Client: The target is the peptidyl-prolyl isomerase FKBP1B: MGVEIETISPGDGRTFPKKGQICVVHYTGMLQNGKKFDSSRDRNKPFKFRIGKQEVIKGFEEGTAQMSLGQRAKLTCTPDVAYGATGHPGVIPPNATLIFDVELLSLE
The binder is a nanobody, starting from this sequence: QLQLVESGGGLVQAGGSMRLSCAASGTISGYIMGWHRQAPGKQRELVANIKGGSTYYDDSVKGRFTISRDNTKNTVYLQMNSLKVEDTAVYYCAAVSLLRPFQKYWGQGTQVTVSS

Predicted starting complex, target first:
């Protein structure tokens, strides 16, 4: 597992995402230097994705899968579970570690 | 499904200016918005990207092209100055979410023709 998880606020500790469920989250994505590159909170609209379907970058999916309902956590995603050596021109540098502040709001 | 519609293309003399617009059917603030172009017989190439306040430009257009966005209108612009004949291409608007790198949205393209 290439993602490290640090709890900011605990969840219920018992309800975890199951493959095929829709995770409803708020997140803020940052580079290691603290520069924000993305945030659902700035849009005031939760982000939804179906877990276990590789819809999102690997570290985000693996980290969220370990969170219980209501938990807010800091996910540290090494390049191998993020954008690797390629990055994304103008946004994510090559070999970047990404930090996500994620809150699991609900499961559908 | 995010739909993208480009406009503003046409014929322009070398040295001239043109502004392309890309209207999105929904909120663009969560996407990397970009312009690509495809000249006849060539592969589609990235021209510029914008995400928040961060921009990227291909070396061939730096100093001449400016990408910008208006999140209230869900619109992205490409201001093209000092146009050259080699800028002739179909220009495509693109959107991709960082979290969902496998789901890209493309417009239908708008033709830009630069005459000498």
């Amino acid at each position: 597992m290439g993602v490290e998880i640090e709890t900011i606020s605990p969840g219920d500790g018992r309800t975890f995402p199951k493959k095929g469920q829709i995770c409803v989250v708020h997140y803020t994505g940052m580079l290691q230097n603290g520069k924000k590159f993305d945030s659902s909170r700035d849009r005031n609209k939760p982000f939804k994705f179906r877990i276990g379907k590789q819809e999102v970058i690997k570290g985000f999916e693996e980290g969220t899968a370990q969170m219980s309902l209501g938990q807010r956590a800091k996910l540290t995603c090494t390049p191998d579970v993020a954008y690797g050596a390629t990055g994304h021109p103008g946004v994510i540098p090559p070999n970047a570690t990404l930090i996500f502040d994620v809150e699991l709001l609900s499961l559908e | 499904q995010l739909q993208l519609v480009e406009s503003g293309g046409g014929l322009v003399q070398a040295g001239g200016s043109m502004r392309l617009s890309c209207a999105a059917s929904g909120t663009i603030s969560g996407y990397i918005m970009g312009w690509h172009r495809q000249a006849p017989g060539k592969q589609r190439e990235l021209v510029a990207n914008i995400k928040g306040g961060s921009t990227y430009y291909d070396d061939s257009v730096k100093g001449r092209f400016t990408i910008s966005r208006d999140n209230t209108k869900n619109t992205v612009y490409l201001q093209m100055n000092s146009l050259k004949v080699e800028d002739t291409a179909v220009y495509y608007c693109a959107a991709v979410s960082l979290l969902r790198p496998f789901q890209k949205y493309w417009g239908q393209g708008t033709q830009v023709t630069v005459s000498s």
Where do they meet?

Consultant: At a pocket lined by the target's Tyr27, Phe47, Val56, Ile57, Phe60 and Phe100, with its Tyr83 to Ile92 loop alongside and the charged Asp38 and Arg43 nearby. The binder's CDR3 reaches into the pocket, while CDR1, CDR2 and a framework residue meet the surroundings. Numbering runs sequentially along each chain, with no antibody scheme. Every structure and outcome here is computed, not measured.

Client: K51R: keep or toss, binding-wise?

Consultant: The binder's Lys51, in CDR2, forms a salt bridge with target Asp38, hydrogen-bonds to the Phe37 backbone and touches Val91, but lies near the positive Arg43. Toss; predicted binding worsens. The variant has no reliable bound structure. Arginine retains the charge beside Arg43 and adds bulk, which may be the trouble.

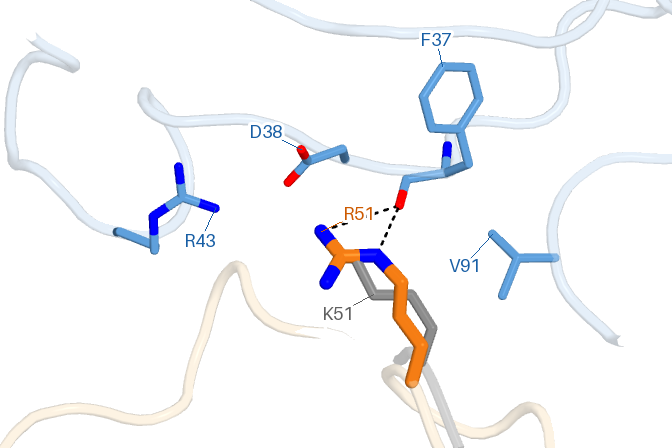
K51R near target Phe37, Asp38, Arg43 and Val91, with the old side chain gray, the new one orange and target residues blue. Only one of the repeated predictions is pictured each time, with dashes for its possible hydrogen bonds; the text goes by what most predictions agree on, which may be fewer bonds.

Client: Does the L99Y variant lose affinity for the target?

Consultant: Leu99 of CDR3 sits among the target's Tyr27, Phe47, Val56, Ile57, Phe60 and Phe100, with a backbone hydrogen bond to Ile57. Yes, predicted affinity is lost. No clear binding arrangement emerges; tyrosine is probably too long and polar for this hydrophobic pocket.

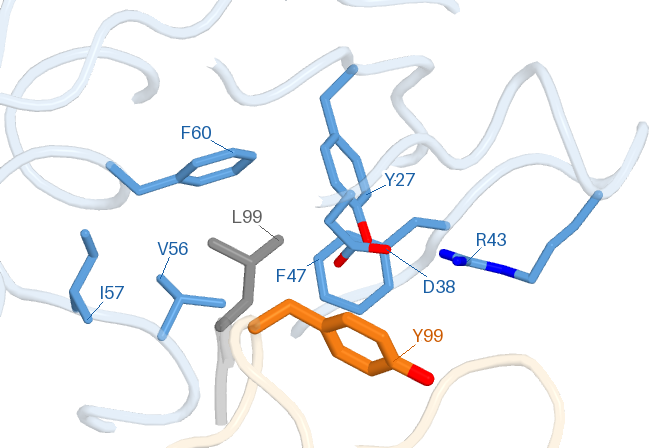
L99Y among target Tyr27, Phe47, Val56, Ile57 and Phe60.

Client: Explain what V96K does to binding.

Consultant: Val96 of CDR3 only grazes target His88. The substitution is predicted to impair binding, and the binder's placement becomes uncertain. So small a contact explains little, though a long, charged side chain might disturb the base of CDR3.

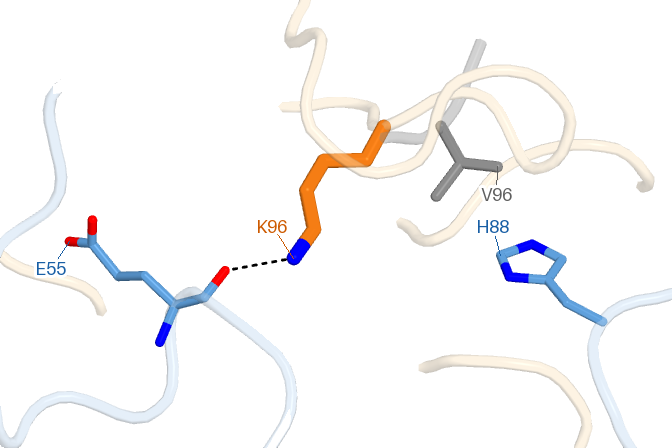
V96K with target Glu55 and His88.

Client: K51M: keep or toss?

Consultant: This replaces the binder lysine that pairs with target Asp38 close to Arg43. Keep; predicted binding improves, making this the running best. Met51 still rests against Asp38 and Val91, without the salt bridge or the bond to Phe37. Binder Asn49 gains a hydrogen bond to the target's Pro89 backbone, binder Pro101 trades target Tyr83 for Val56, and binder Leu98 loses Val91. Given the arginine result, removing positive charge near Arg43 plausibly outweighs the lost bonds.

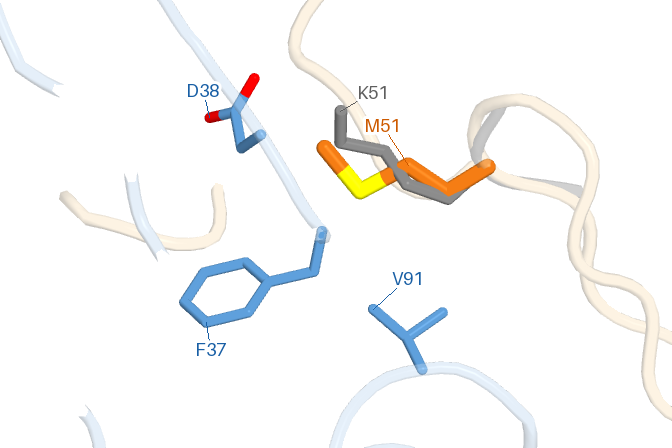
K51M beside target Phe37, Asp38 and Val91.

Client: Does adding Y56L cost affinity?

Consultant: Tyr56 of CDR2 lies against target Pro89. Yes, predicted affinity falls sharply. The new contacts can't be read with confidence, but aromatic rings stack well on proline, and leucine likely cannot replace that flat face.

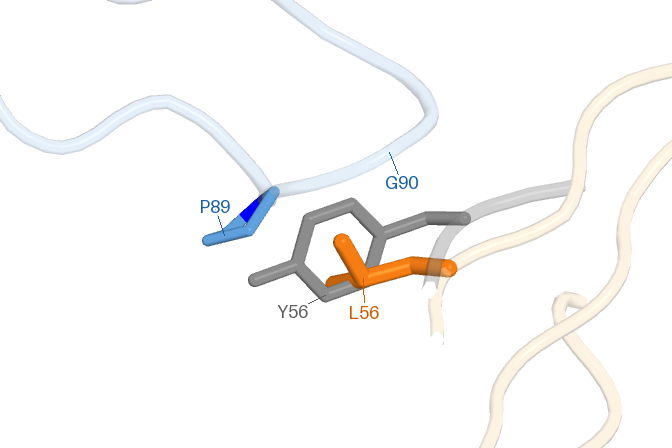
Y56L beside target Pro89 and Gly90.

Client: What does G30L do to binding?

Consultant: Gly30 of CDR1 brushes the target's Asp38 and Arg43. Leucine impairs modelled binding. It settles against Arg43, while binder Ser29 loses its contact there. A greasy side chain may suit this charged patch poorly, or the loop may need glycine's flexibility.

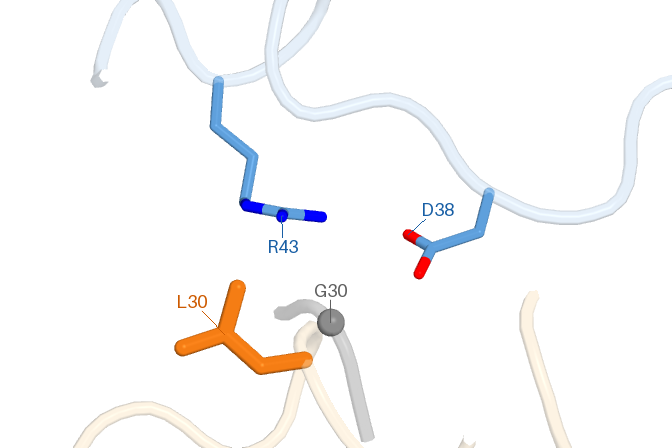
G30L near target Asp38 and Arg43.

Client: Keep or toss P101T?

Consultant: In the running best, Pro101 of CDR3 touches target Val56 and Ile57. Either; predicted binding is essentially unaffected, so proline stays. Thr101 keeps both contacts and adds hydrogen bonds to the backbones of target Gln54 and Glu55. These perhaps only offset the loss of proline's rigidity.

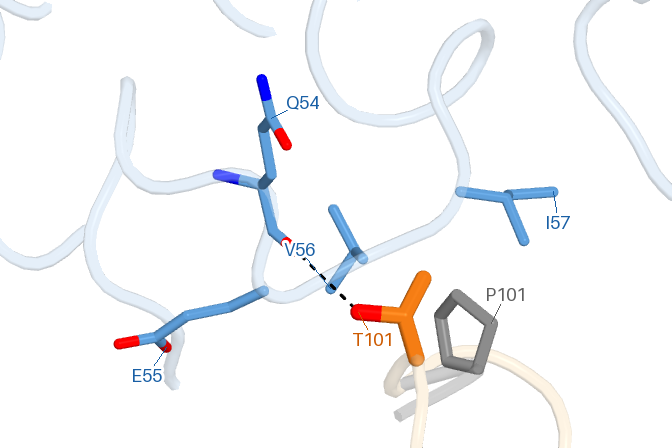
P101T with target Gln54, Glu55, Val56 and Ile57.

Client: Does the S54N variant lose affinity?

Consultant: Ser54 of CDR2 hydrogen-bonds to target Lys35. No, computed affinity is about the same, and serine stays. Asn54 makes that bond too, so either small polar residue seems adequate.

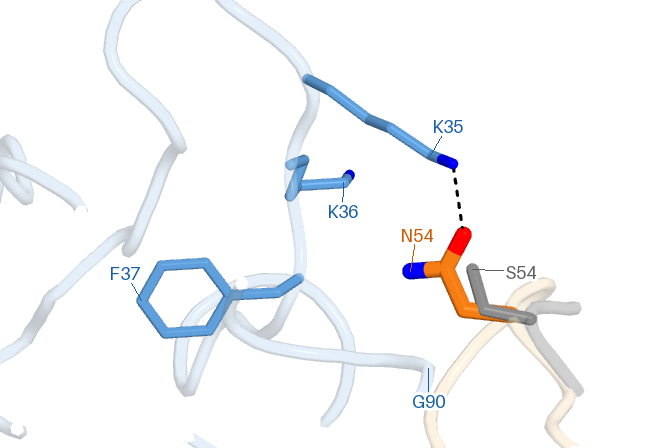
S54N near target Lys35, Lys36, Phe37 and Gly90.

Client: Explain the effect of L99G.

Consultant: Binder Leu99 occupies the pocket, now touching target Tyr27, Phe47, Ile57, Phe60 and Phe100. Glycine severely impairs predicted binding, leaving no dependable model of the complex. Removing the side chain presumably empties the pocket and loosens CDR3.

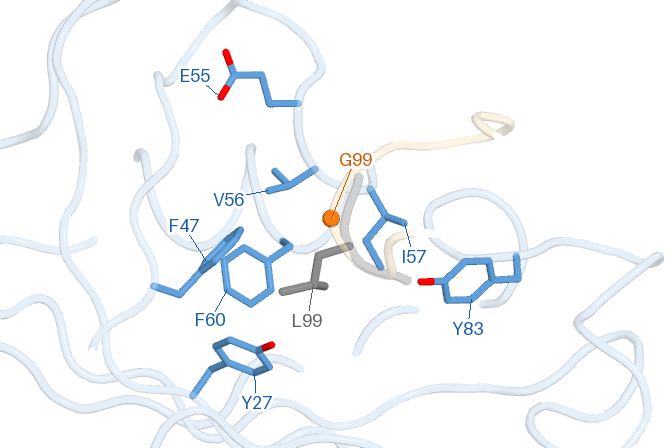
L99G among target Tyr27, Phe47, Ile57 and Phe60.

Client: R100I: keep or toss, binding-wise?

Consultant: Arg100 of CDR3 lies along target Phe47 and Glu55 and hydrogen-bonds to the Lys48 backbone. Toss; predicted binding is far worse. Ile100 retains only Phe47, suggesting that arginine's reach and polar tip matter beyond simple hydrophobic contact.

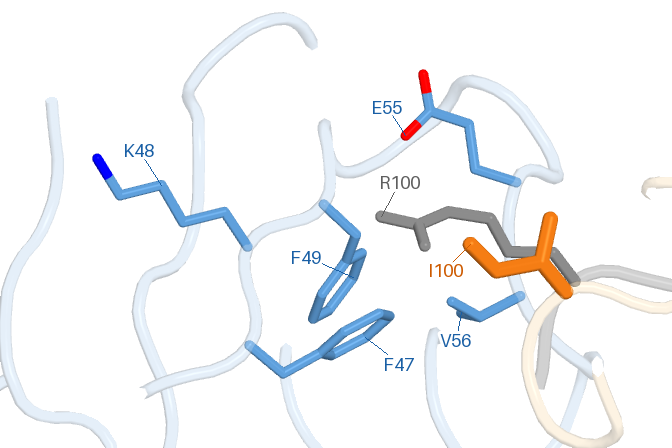
R100I beside target Phe47, Lys48 and Glu55.

Client: Is affinity lost with R100V?

Consultant: This removes the same binder arginine from target Phe47, Lys48 and Glu55. Yes, predicted affinity drops. Val100 also keeps only Phe47, and binder Leu98 loses target Ile92. The missing reach and hydrogen bond are again the likely cause; the contacts don't explain why valine suffers less than isoleucine.

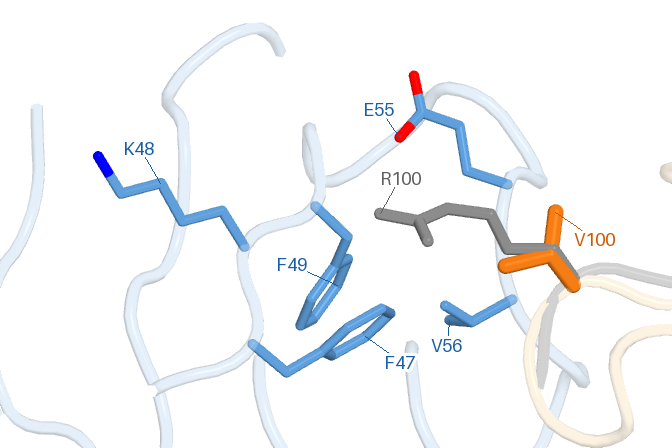
R100V beside target Phe47, Lys48 and Glu55.

Client: Explain what L99R does to binding.

Consultant: The binder's Leu99 is surrounded by target Ile57 and the pocket's aromatic rings. Arginine greatly impairs computed binding. No trustworthy placement results, probably because burying a large charged group among those rings is costly.

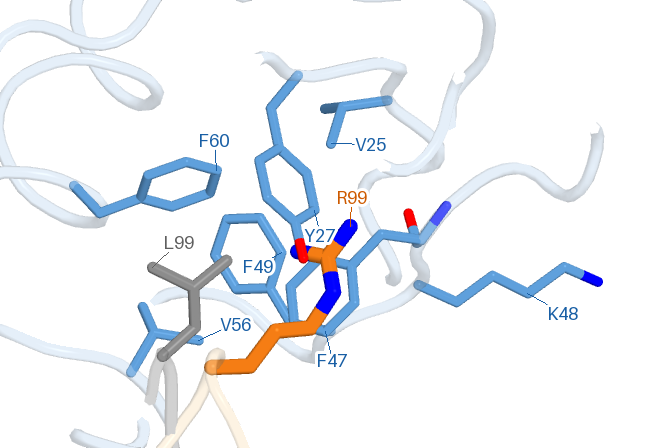
R99 of the L99R variant, overlaid on the earlier design's pose, among target Tyr27, Phe47, Val56 and Phe60.

Client: S97I: keep or toss?

Consultant: Ser97 of CDR3 has no consistent contact with the target. Keep; predicted binding improves, and the running best now carries K51M+S97I. Ile97 only skims target Phe47. Binder Leu98 regains target Val91, binder Pro101 trades Val56 back for Tyr83, and binder Ser29 leaves Arg43. The benefit may be indirect, with a branched side chain steadying CDR3.

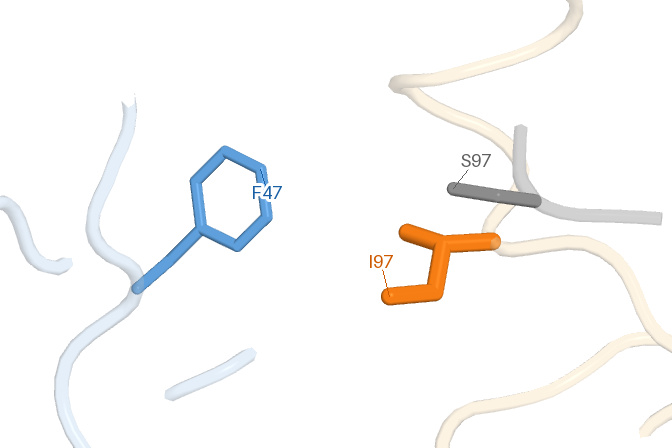
S97I near target Phe47.

Client: Does the L99W variant lose affinity?

Consultant: Binder Leu99 still contacts target Tyr27, Phe47, Ile57, Phe60 and Phe100. Yes, much of the predicted affinity is lost, and the bound arrangement is unresolved. Tryptophan is hydrophobic but probably too big, so shape seems to matter too.

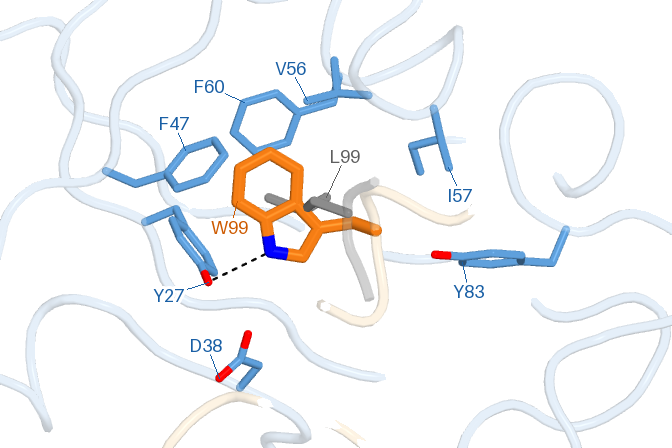
L99W among target Tyr27, Phe47, Ile57 and Phe60.

Client: How does P101V affect binding?

Consultant: Binder Pro101 now rests on target Ile57 and Tyr83. Valine strongly impairs predicted binding. It touches target Glu55, Val56 and Ile57 and forms a backbone hydrogen bond with Glu55, but lacks the Tyr83 contact. That loss may matter, since the tolerated threonine enters a design already lacking it. With different backgrounds, though, the cause remains uncertain.

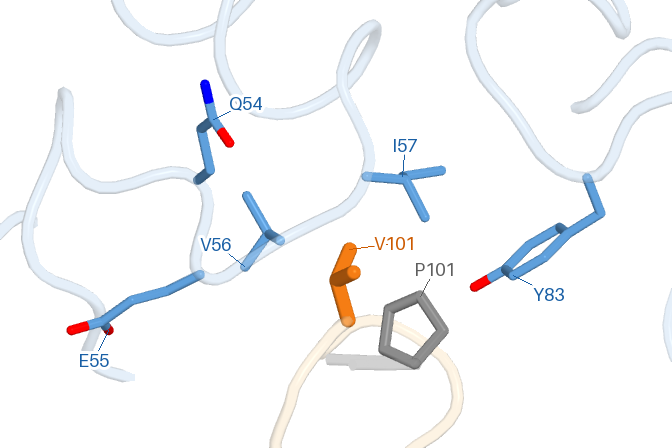
P101V with target Glu55, Val56, Ile57 and Tyr83.

Client: Keep or toss N49K?

Consultant: Asn49 of CDR2 hydrogen-bonds to the target's Pro89 backbone. Either; modelled binding hardly changes, and asparagine stays. Lys49 keeps that bond, adds one to target His88 and lies against both residues, while the binder's framework Leu46 loses Pro89. The gains and loss may cancel.

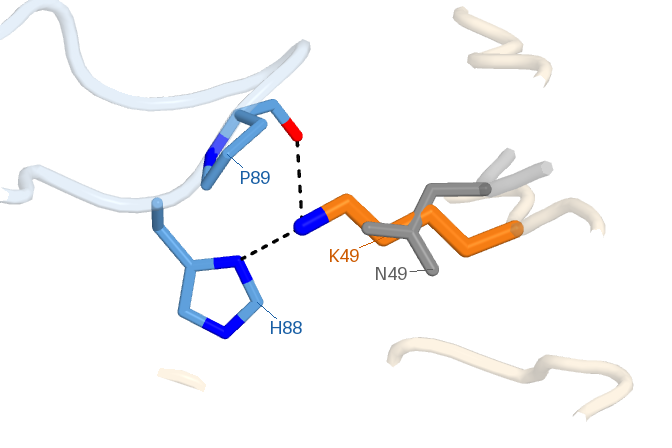
N49K beside target His88 and Pro89.

Client: Does the I32V variant lose affinity for the target?

Consultant: Ile32 of CDR1 sits against target His88 and Val91. No, it gains predicted affinity, so I32V joins the running best. Val32 touches the same residues, so the contacts don't explain the gain. The smaller side chain may fit more easily against that loop.

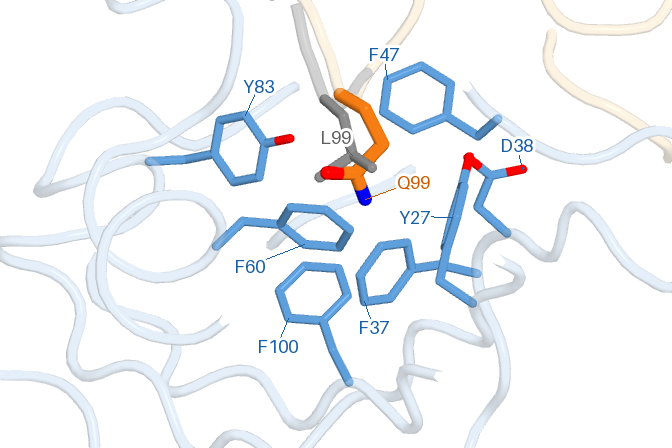
I32V beside target His88 and Val91.

Client: Explain what L98F does to binding.

Consultant: Leu98 of CDR3 nestles among target Phe37, Tyr83, His88, Val91 and Ile92, its backbone hydrogen-bonded to Tyr83. Before giving that outcome, I should place another pocket variant, L99Q, which comes just before I32V and is compared with K51M+S97I.

Client: Does the L99Q variant lose affinity?

Consultant: There, binder Leu99 lies against target Ile57 and the aromatic pocket walls. Yes, predicted affinity falls steeply, with no convincing bound structure. Glutamine is near leucine in size, which suggests its polar amide is what the pocket rejects. Leucine stays, and I32V, with its predicted gain, then brings the running best to I32V+K51M+S97I.

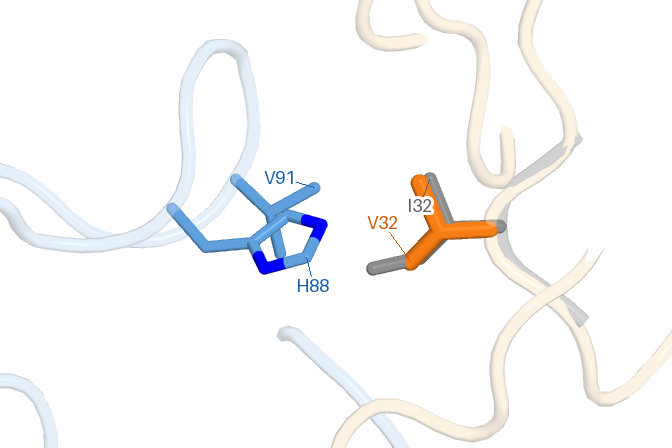
I32V with target His88 and Val91.

Client: And L98F on that running best: keep or toss?

Consultant: Toss; predicted binding is far worse. Phe98 keeps all of leucine's contacts and reaches target Phe100, while binder Leu99 gains target Val56. The contacts don't account for the decline, though the larger, rigid ring may strain the fit.

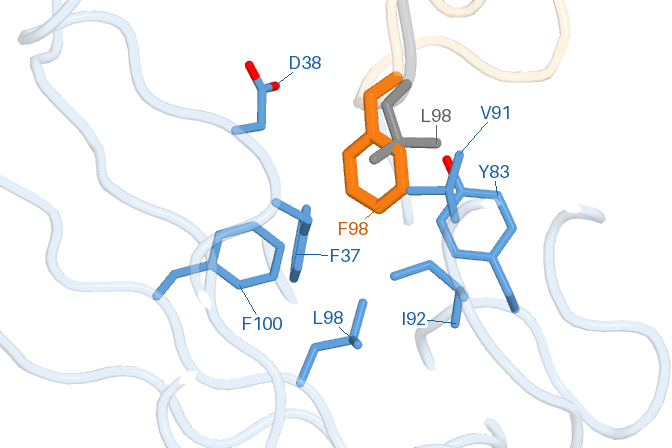
L98F among target Phe37, Tyr83, Val91, Ile92 and Phe100.

Client: Which design comes out best overall?

Consultant: I32V+K51M+S97I, which has a confidently modelled interface and is predicted to bind far better than the start: QLQLVESGGGLVQAGGSMRLSCAASGTISGYVMGWHRQAPGKQRELVANIMGGSTYYDDSVKGRFTISRDNTKNTVYLQMNSLKVEDTAVYYCAAVILLRPFQKYWGQGTQVTVSS

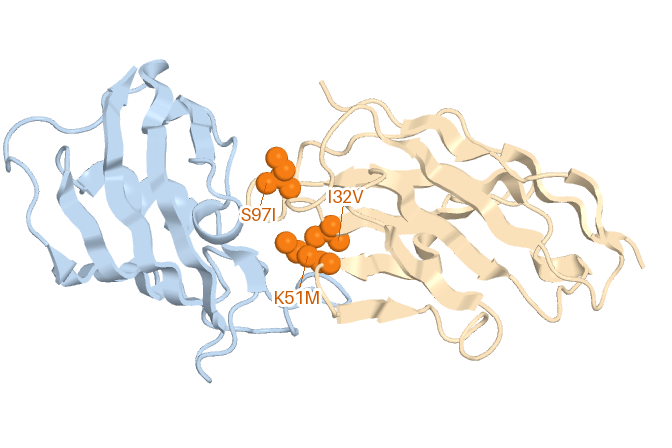
The final complex, with the target pale blue, the binder pale orange and the side chains from I32V+K51M+S97I as orange spheres.

Client: So what does this target want from a binder?

Consultant: The predictions favor a CDR3 built around two leucines: Leu99 in the aromatic pocket, and Leu98 against target Phe37 and the Tyr83 to Ile92 loop. Beside them, they favor the binder's long Arg100, reaching the target's Lys48 backbone, Pro101 against target Ile57 and Tyr83, and isoleucine over serine at 97. Outside CDR3, they favor a compact Val32 against target His88 and Val91, an uncharged Met51 by target Asp38, and an aromatic Tyr56 on target Pro89. Binder positions 49 and 54 each tolerate another hydrogen-bonding residue.

They argue against glycine, large aromatics or polar side chains at binder position 99, phenylalanine at 98, short hydrophobic residues at 100, valine at 101, positive charge at 51 or 96, and leucine at 30 or 56. Close fit appears to matter more to predicted binding than extra contacts.